# Antibody replacements at the EutQ interface

The target is the ethanolamine utilization protein EutQ from Bacillaceae: MSEKKKGVKKMSKALSKDNYTYLSRKPGIQLIRAGSYEKKELNTVLGIPEVKAQILDFPITENKEAITLGLYSMQKATKGFDFKHDFLEIQTVISGKFVLSDDQENNFVAEAGDVVVISPGTTVTFHGESDGEAVYIKHILPEPAFV

The starting antibody Fv, with heavy (HC) and light (LC) chains each numbered sequentially: VH: QVQLQQSGPGLVKPSGTLSLTCAVSGASVSDSKKLSWVRQSPGRGLEWIGGIGRSGKTFYSPSLKSRVTMSVDQPKNQFSLHLTSVTAADTAVYYCARATHEESYWGQGTLVTVSS VL: DIQLTQSPSSLSVSVGDRVTITCRASQAIEIFLAWYQQKPGKAPKLLLYAASSLASGVPSRFSGSGSGTDFTLTISSLQPEDFATYYCQHYSKNHFFGGGTKVEIK

Backbone model:
């Protein structure tokens, strides 16, 4: 079960090969065009109105070794948030920067071109100083609130 | 409101062990905030001694690492500092603190004098 | 180990003056620098974190700038309650404090 902290959302487990279109179901190249999507506001999901972050999950594979792709952005705000990762996640910074801390007392500024690997069991703080865009891949089914 | 209350002896003999306790009210010691000890002396200013990080892992100042231990007493909602083999150079005001990047709460300070 | 060197070690100033204090790190620390204010007999009080972000309840006359190795704390118009000693701090697995800057009445 996911751990709870202030600003940390408990991950809902999605069951759903019937609810989603998984991009890897059909052969060939699947292209997600820039600008062809609308991200969801994360502050409502977190219950932290001061957070300025947007997120969108794309289902890729539907088995229990699931891969989910996501798009993610933040703008400078007075508050950040914590997120417990019960799964492996890899983030590539596309533009701007992300100010991050982990629960091993490491602090980073990740800039465009940098890659962030988040091991399972890590609580990451996404600080309000962050202002950027990233793509991530996570080893878990999509979060329903982000689809 | 979060408050930190320090306790422990203000006088320690040379070669003895300095032991201080910090009681937390208004929050839990196990709520994954950073807990730390800092000391201050006229000759060296503020010096971080060490802390207990968000995962419960301890981190100690390299210069004090061989003489320092820190622990949490979750039932009493307290955390503690032990510094062994003290000398006059360890005479200082000792502070406990509980912090995130954005806020910090500090104890009232305890003057510990190392003297025979 | 990271060494933080503050300049100047002390200042004599008047109410209303603009005060600038510097902190230099011996190696790059990105933005992970905090500023503390301490009055005699009191614990340090957090003013700024992440080099430039104001802590809760801190007046806007306090500001910070810098990244990498060179950092600055500015008080735009000194008030009577601002006479104190100011410390910079780098925070990560280990923490390091600067030597302090005493701001005293002229």
């Amino acid at each position: 079960m996911s751990e709870k902290k202030k600003g940390v959302k408990k991950m809902s487990k999605a069951l759903s090969k019937d609810n989603y279109t998984y991009l890897s179901r059909k052969p060939g190249i699947q292209l997600i065009r820039a600008g062809s999507y609308e991200k969801k506001e994360l502050n409502t999901v977190l219950g932290i109105p001061e957070v300025k972050a947007q997120i969108l999950d794309f289902p890729i594979t539907e088995n229990k070794e699931a891969i989910t792709l996501g798009l993610y952005s933040m703008q400078k705000a007075t508050k950040g948030f914590d997120f417990k990762h019960d799964f492996l996640e890899i983030q590539t910074v596309i533009s701007g920067k992300f100010v991050l801390s982990d629960d091993q007392e490491n602090n980073f500024v990740a800039e465009a071109g940098d890659v962030v690997v988040i091991s399972p069991g890590t609580t990451v703080t996404f600080h309000g100083e962050s202002d950027g865009e990233a793509v991530y891949i996570k080893h878990i089914l999509p979060e329903p609130a982000f689809v | 409101q979060v408050q930190l209350q320090q306790s422990g002896p203000g006088l320690v003999k040379p070669s003895g062990t300095l032991s201080l306790t910090c009681a937390v009210s208004g929050a839990s010691v196990s709520d994954s905030k950073k807990l730390s000890w800092v000391r201050q002396s006229p000759g060296r200013g503020l010096e971080w001694i060490g802390g207990i990080g968000r995962s419960g892992k301890t981190f100690y100042s390299p210069s004090l690492k061989s003489r320092v231990t820190m622990s949490v007493d979750q039932p009493k909602n307290q955390f503690s500092l032990h510094l062994t083999s003290v000398t006059a150079a360890d005479t200082a005001v000792y502070y406990c603190a509980r912090a995130t990047h954005e806020e910090s709460y500090w104890g009232q300070g305890t003057l510990v004098t190392v003297s025979s | 180990d990271i060494q933080l060197t503050q300049s100047p070690s002390s200042l004599s100033v008047s109410v209303g003056d603009r005060v600038t204090i510097t902190c230099r790190a011996s190696q790059a620390i990105e933005i992970f620098l905090a500023w503390y204010q301490q009055k005699p007999g009191k614990a340090p009080k957090l003013l700024l974190y992440a080099a430039s972000s104001l802590a809760s309840g801190v007046p806007s006359r306090f500001s910070g700038s810098g990244s990498g190795t060179d950092f600055t704390l500015t008080i735009s118009s000194l008030q009577p309650e601002d006479f104190a000693t100011y410390y910079c701090q780098h925070y990560s697995k280990n923490h390091f404090f600067g030597g302090g800057t005493k701001v005293e009445i002229k």

Every structure and outcome here is computed, and none comes from measurement.

## CDR-H2 and CDR-L3

The first variant is HC G53A + LC Y91N. In the starting design, our initial reference, HC G53 grazes target E105, and the backbone of LC Y91 hydrogen-bonds to target N107. The predicted outcome for binding is a steep decline. No reliable pose emerges. Alanine may crowd a space suited to glycine, or the tyrosine ring may be needed to support its loop.

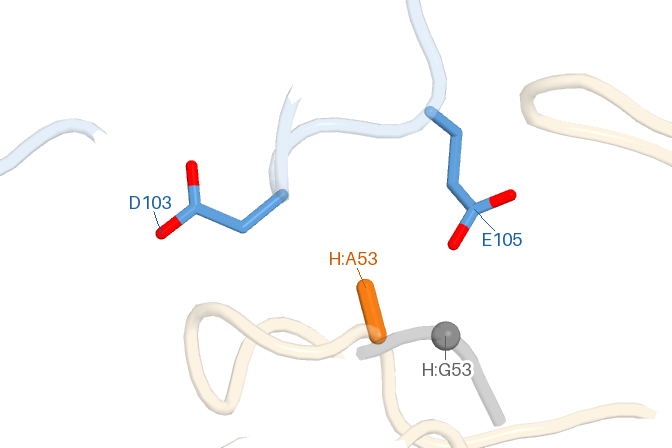
HC G53A near target D103 and E105, with the old side chain gray, the new one orange and target residues blue. The close-ups each come from a single predicted structure, whose polar contacts are dashed; only those that persist from model to model count as bonds in the text.

HC R54H + LC Y91Q alters the same tyrosine and a well-connected arginine. HC R54 forms a salt bridge with target D82, rests against D103, and hydrogen-bonds to T125 and, through its own backbone, to E105. With this pair introduced, the antibody is predicted to become a much weaker binder. Its placement is uncertain. Histidine is shorter and mostly neutral, so it probably cannot sustain the salt bridge, although the LC replacement may also contribute.

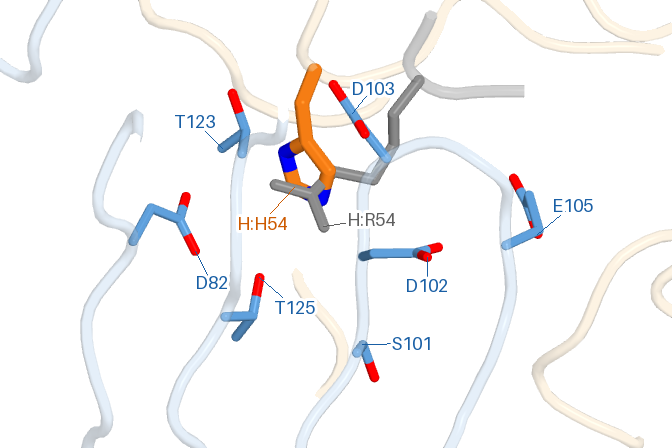
HC R54H amid target residues including D82, D103, E105 and T125.

In LC S92T + K93R, the original serine brushes target E105 and N107, while the lysine lies against E105 and shares a backbone-to-backbone hydrogen bond with it. The pair may render the antibody far less potent at binding than the reference. The model cannot settle on a pose. Both replacements look conservative, but threonine branches beside the backbone and arginine has a broader tip, and either could disturb a closely fitted loop.

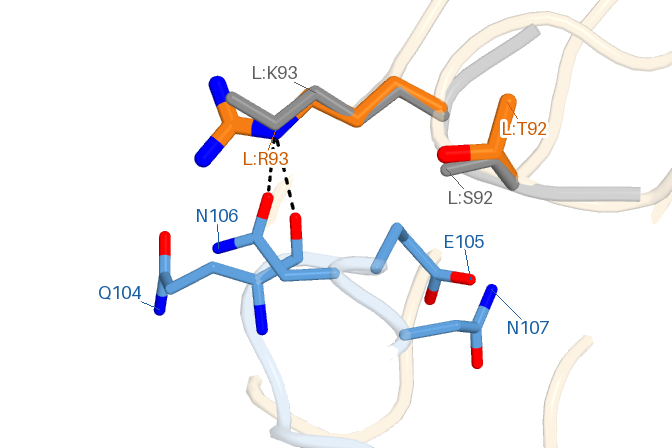
LC S92T and K93R beside target Q104, E105, N106 and N107.

HC F59Y + LC S92N changes that serine again, along with a phenylalanine lying against target Q104 and E105. Once these are introduced, the predicted interaction strengthens. HC Y59 stays against E105 and hydrogen-bonds to the Q104 backbone, while LC N92 bonds to both the backbone and side chain of target N107. HC S55 loses its packing against target D103. Adding a hydroxyl while keeping the ring plausibly suits this polar patch, though either replacement could explain the gain. Both enter the reference.

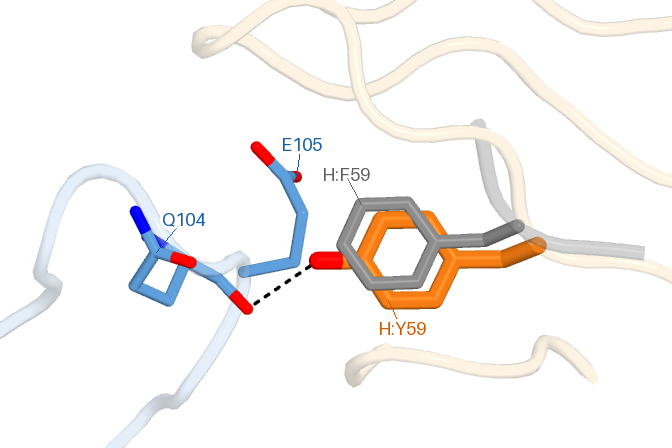
HC F59Y next to target Q104 and E105.

## CDR-H3 and the surrounding loops

Next comes HC S104D + LC S53F. HC S104 has no lasting target contact, whereas LC S53 hydrogen-bonds to target E129. The computed result is a large decline in binding, with no dependable pose. Phenylalanine cannot replace the hydroxyl's bond, and aspartate adds negative charge to an antibody facing an acidic surface. Either could be costly.

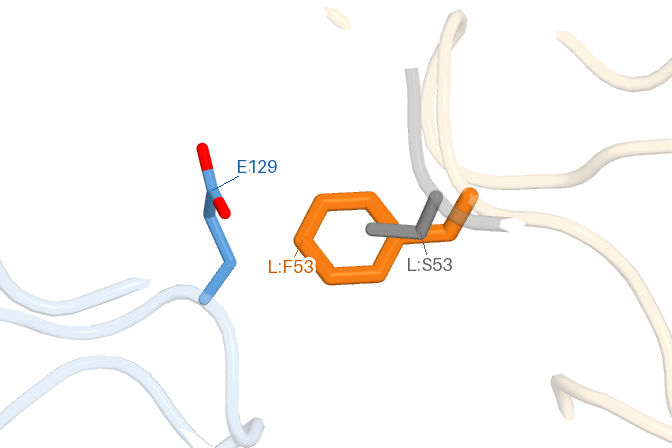
LC S53F beside target E129.

HC K34R + G53Y replaces two neighbors of target E105: the lysine lies against it in a salt bridge, and the glycine only skims it. This variant is expected to be a far weaker binder. No convincing complex forms in the model. Arginine preserves the charge, so added bulk is the likelier problem, particularly a ring where there was no side chain.

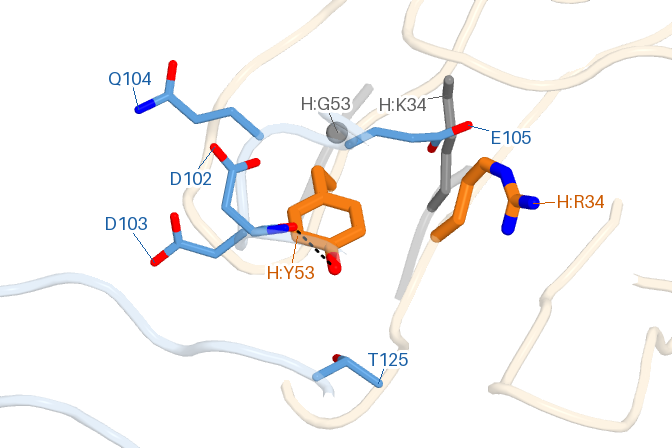
HC K34R and G53Y near target D103, Q104 and E105.

HC T100S + LC N92G trims a threonine with no steady target contact and removes the asparagine bonded to target N107. Relative to the reference, the pair is predicted to make the antibody more potent at binding. HC S100 still makes no steady contact, and LC G92 only brushes target E105 and N107. The contacts do not explain the gain, though glycine may let CDR-L3 adopt a more comfortable shape. This variant becomes the reference.

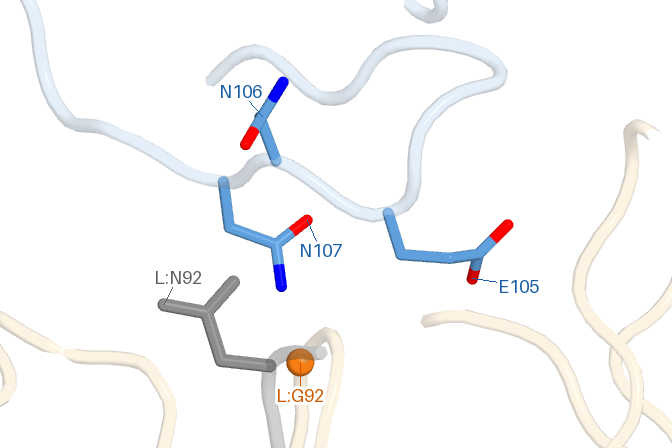
LC N92G alongside target E105, N106 and N107.

HC A99S + LC H95Y changes two residues, in CDR-H3 and CDR-L3, that have no persistent contact with EutQ. With them in place, the modelled interaction strengthens. Neither new residue engages the target, so any benefit is presumably indirect, perhaps through loop support or the fit between HC and LC. Both are carried forward in the reference.

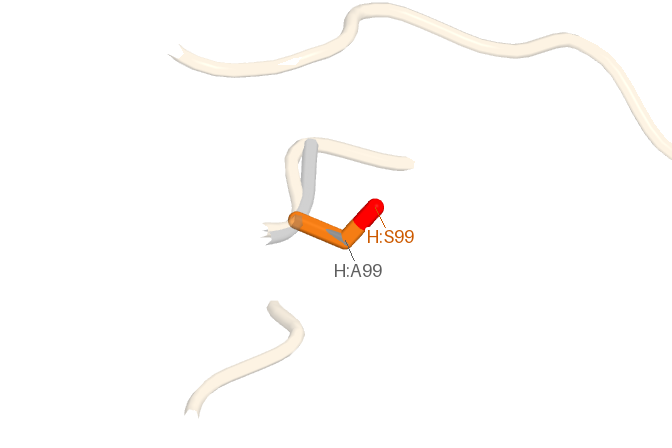
HC A99S, with no target residue close enough to draw.

## The light-chain face and its heavy-chain partners

LC F32L + Y49F alters two aromatic residues. LC F32 lies across target V99, N107, F108 and V109, while the framework residue LC Y49 lightly touches target T78 and E129. The predicted outcome is a sharp decline in binding, and the pose is unresolved. Leucine may cover this largely hydrophobic strand surface less well than a flat ring, but the missing tyrosine hydroxyl could matter too.

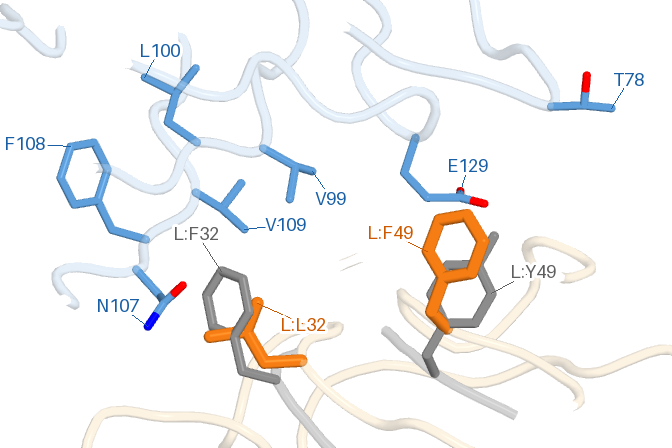
LC F32L and Y49F with target residues including T78, V99, F108, V109 and E129.

HC G53L + LC Y49N revisits the glycine near target E105 and the tyrosine near target T78 and E129. The antibody is predicted to become a much weaker binder. HC L53 now presses against target Q104, LC N49 has no steady contact, and HC E102 gains a hydrogen bond to the backbone of target G80. However, HC Y59 loses its bond to Q104 and its packing against E105, and HC H101 loses a bond to target E129. Leucine may gain its contact by displacing more useful ones.

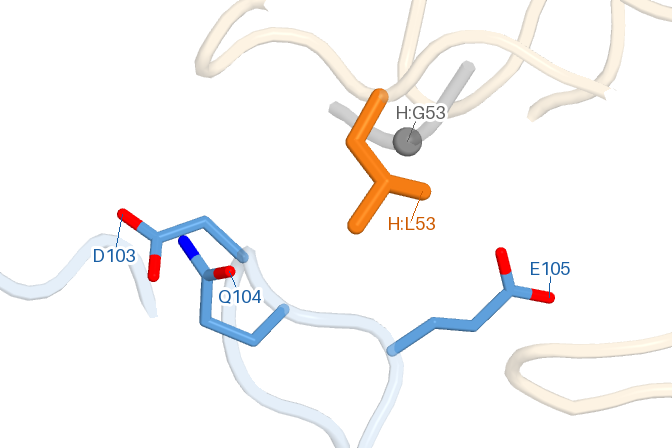
HC G53L near target D103, Q104 and E105.

LC Y49G + G92I strips away that tyrosine's ring and enlarges the glycine bordering target E105 and N107. This may leave the antibody far less potent at binding than the reference. The model offers no trustworthy pose. Isoleucine branches near the backbone, like the threonine tried at LC 92, and may fit poorly, while losing the ring could leave a gap.

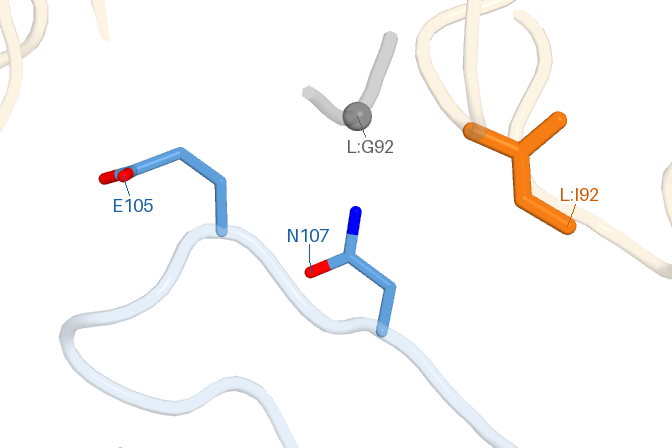
LC G92I near target E105 and N107, with the variant laid onto the reference pose.

HC G53D + LC S53Q replaces the glycine beside target E105 and the serine bonded to target E129. Once they are introduced, the predicted interaction weakens greatly. The antibody adopts a different pose, with HC D53 grazing target Q104 and LC Q53 bonding to the backbone of target T78. Aspartate may be repelled by target D103 and E105, and glutamine may be too long to preserve the serine's bond.

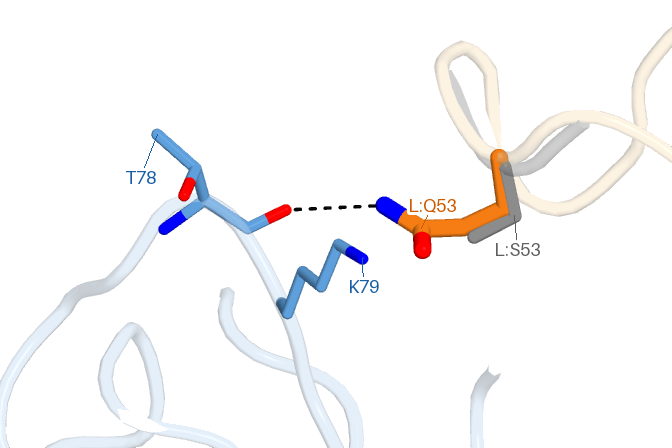
LC S53Q near target T78 and K79, with the old binder laid onto the new pose.

In LC I31R + Y91S, the original isoleucine nestles against target V99 and V109, and the tyrosine's backbone bonds to target N107. Computed binding declines severely, and no pose is well supported. Charged arginine is probably a poor partner for valines. Serine could in principle keep the backbone bond, but this is another loss with a smaller residue at LC 91, suggesting that the ring matters.

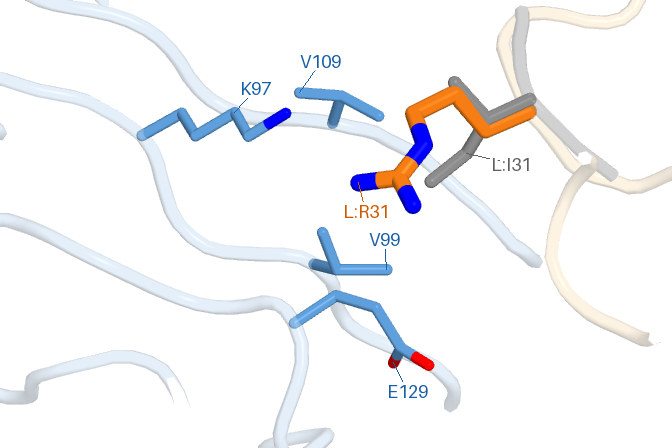
LC I31R near target K97, V99, V109 and E129, with the variant laid onto the reference pose.

## Around target E105 and E129

HC S55L + Y59D changes a serine that skims target D103 and Q104, plus the tyrosine that now hydrogen-bonds to both the Q104 backbone and E105 while resting against the latter. The result is predicted to be a far weaker binder. Its position on EutQ is unclear. Aspartate gives up the ring and brings like charge toward E105, while leucine may sit badly against the polar loop.

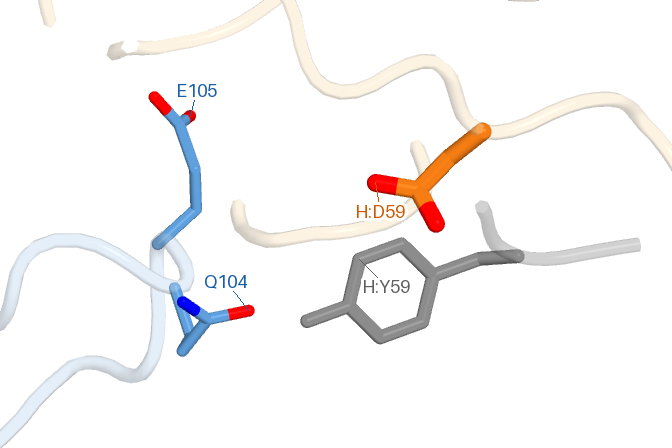
HC Y59D beside target Q104 and E105.

HC G53D + LC Y49W again replaces the glycine near target E105, this time enlarging the aromatic residue that brushes target T78 and E129. The pair is expected to make the antibody much less potent at binding than the reference. No credible pose is found. Charge repulsion from the aspartate and crowding by the tryptophan are both plausible causes.

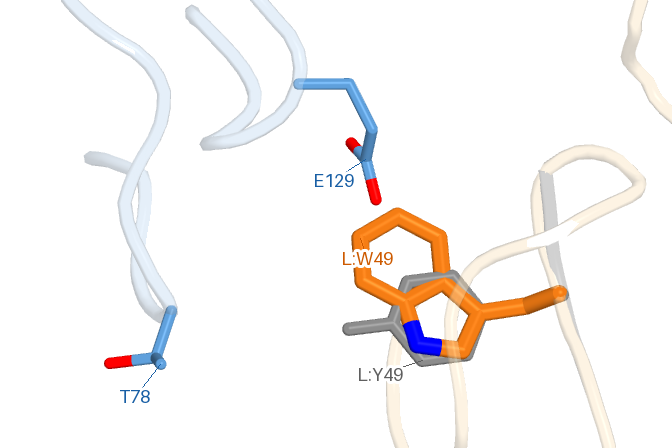
LC Y49W near target T78 and E129, with the variant laid onto the reference pose.

LC S53G + G92N removes the hydroxyl bonded to target E129 and restores asparagine in place of the glycine bordering target E105 and N107. With these introduced, the modelled interaction weakens. LC G53 makes no steady contact, although LC Y49 now rests against E129. LC N92 only grazes target E105, N106 and N107, without recovering its earlier bonds. The lost serine bond may explain the decline, but so may giving up glycine at LC 92.

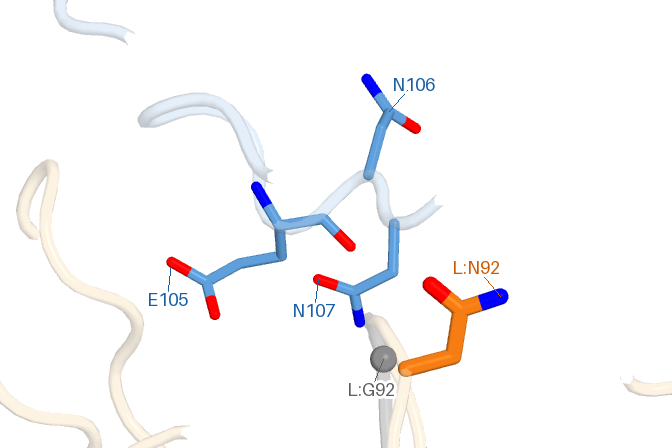
LC G92N beside target E105, N106 and N107.

## What EutQ asks of a binder

The best design is the reference carrying HC F59Y + A99S + T100S and LC S92G + H95Y: VH: QVQLQQSGPGLVKPSGTLSLTCAVSGASVSDSKKLSWVRQSPGRGLEWIGGIGRSGKTYYSPSLKSRVTMSVDQPKNQFSLHLTSVTAADTAVYYCARSSHEESYWGQGTLVTVSS VL: DIQLTQSPSSLSVSVGDRVTITCRASQAIEIFLAWYQQKPGKAPKLLLYAASSLASGVPSRFSGSGSGTDFTLTISSLQPEDFATYYCQHYGKNYFFGGGTKVEIK

It is predicted to bind far better than the start, with moderate confidence in its interface.

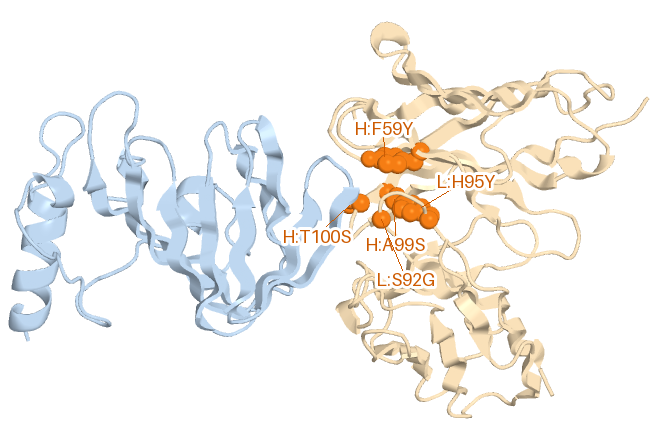
The whole final complex, with the target pale blue, the binder pale orange and side chains that differ from the start as orange spheres.

Because replacements came in pairs, preferences at single positions remain inferences. On the acidic patch, the predictions favor a long, positive side chain at HC R54 for target D82, with HC K34 and LC K93 against target E105. They favor tyrosine at HC 59, offering both a ring and a hydroxyl to target Q104 and E105.

Along the target's strands, they favor hydrophobic LC I31 and aromatic LC F32 over V99 and V109, with LC E30 bonding to the V109 backbone and LC Y91 holding N107 through its own backbone. Target E129 suits hydrogen-bond donors at LC S53 and HC H101. Glycine is favored at HC 53 and LC 92, and tyrosine at LC 49. Away from direct contact, HC S99, HC S100 and LC Y95 accompany predicted gains.

The predictions argue against any side chain tried at HC 53, branching near the backbone at LC 92, added negative charge near target E105, and loss of the rings at LC 32 and LC 91.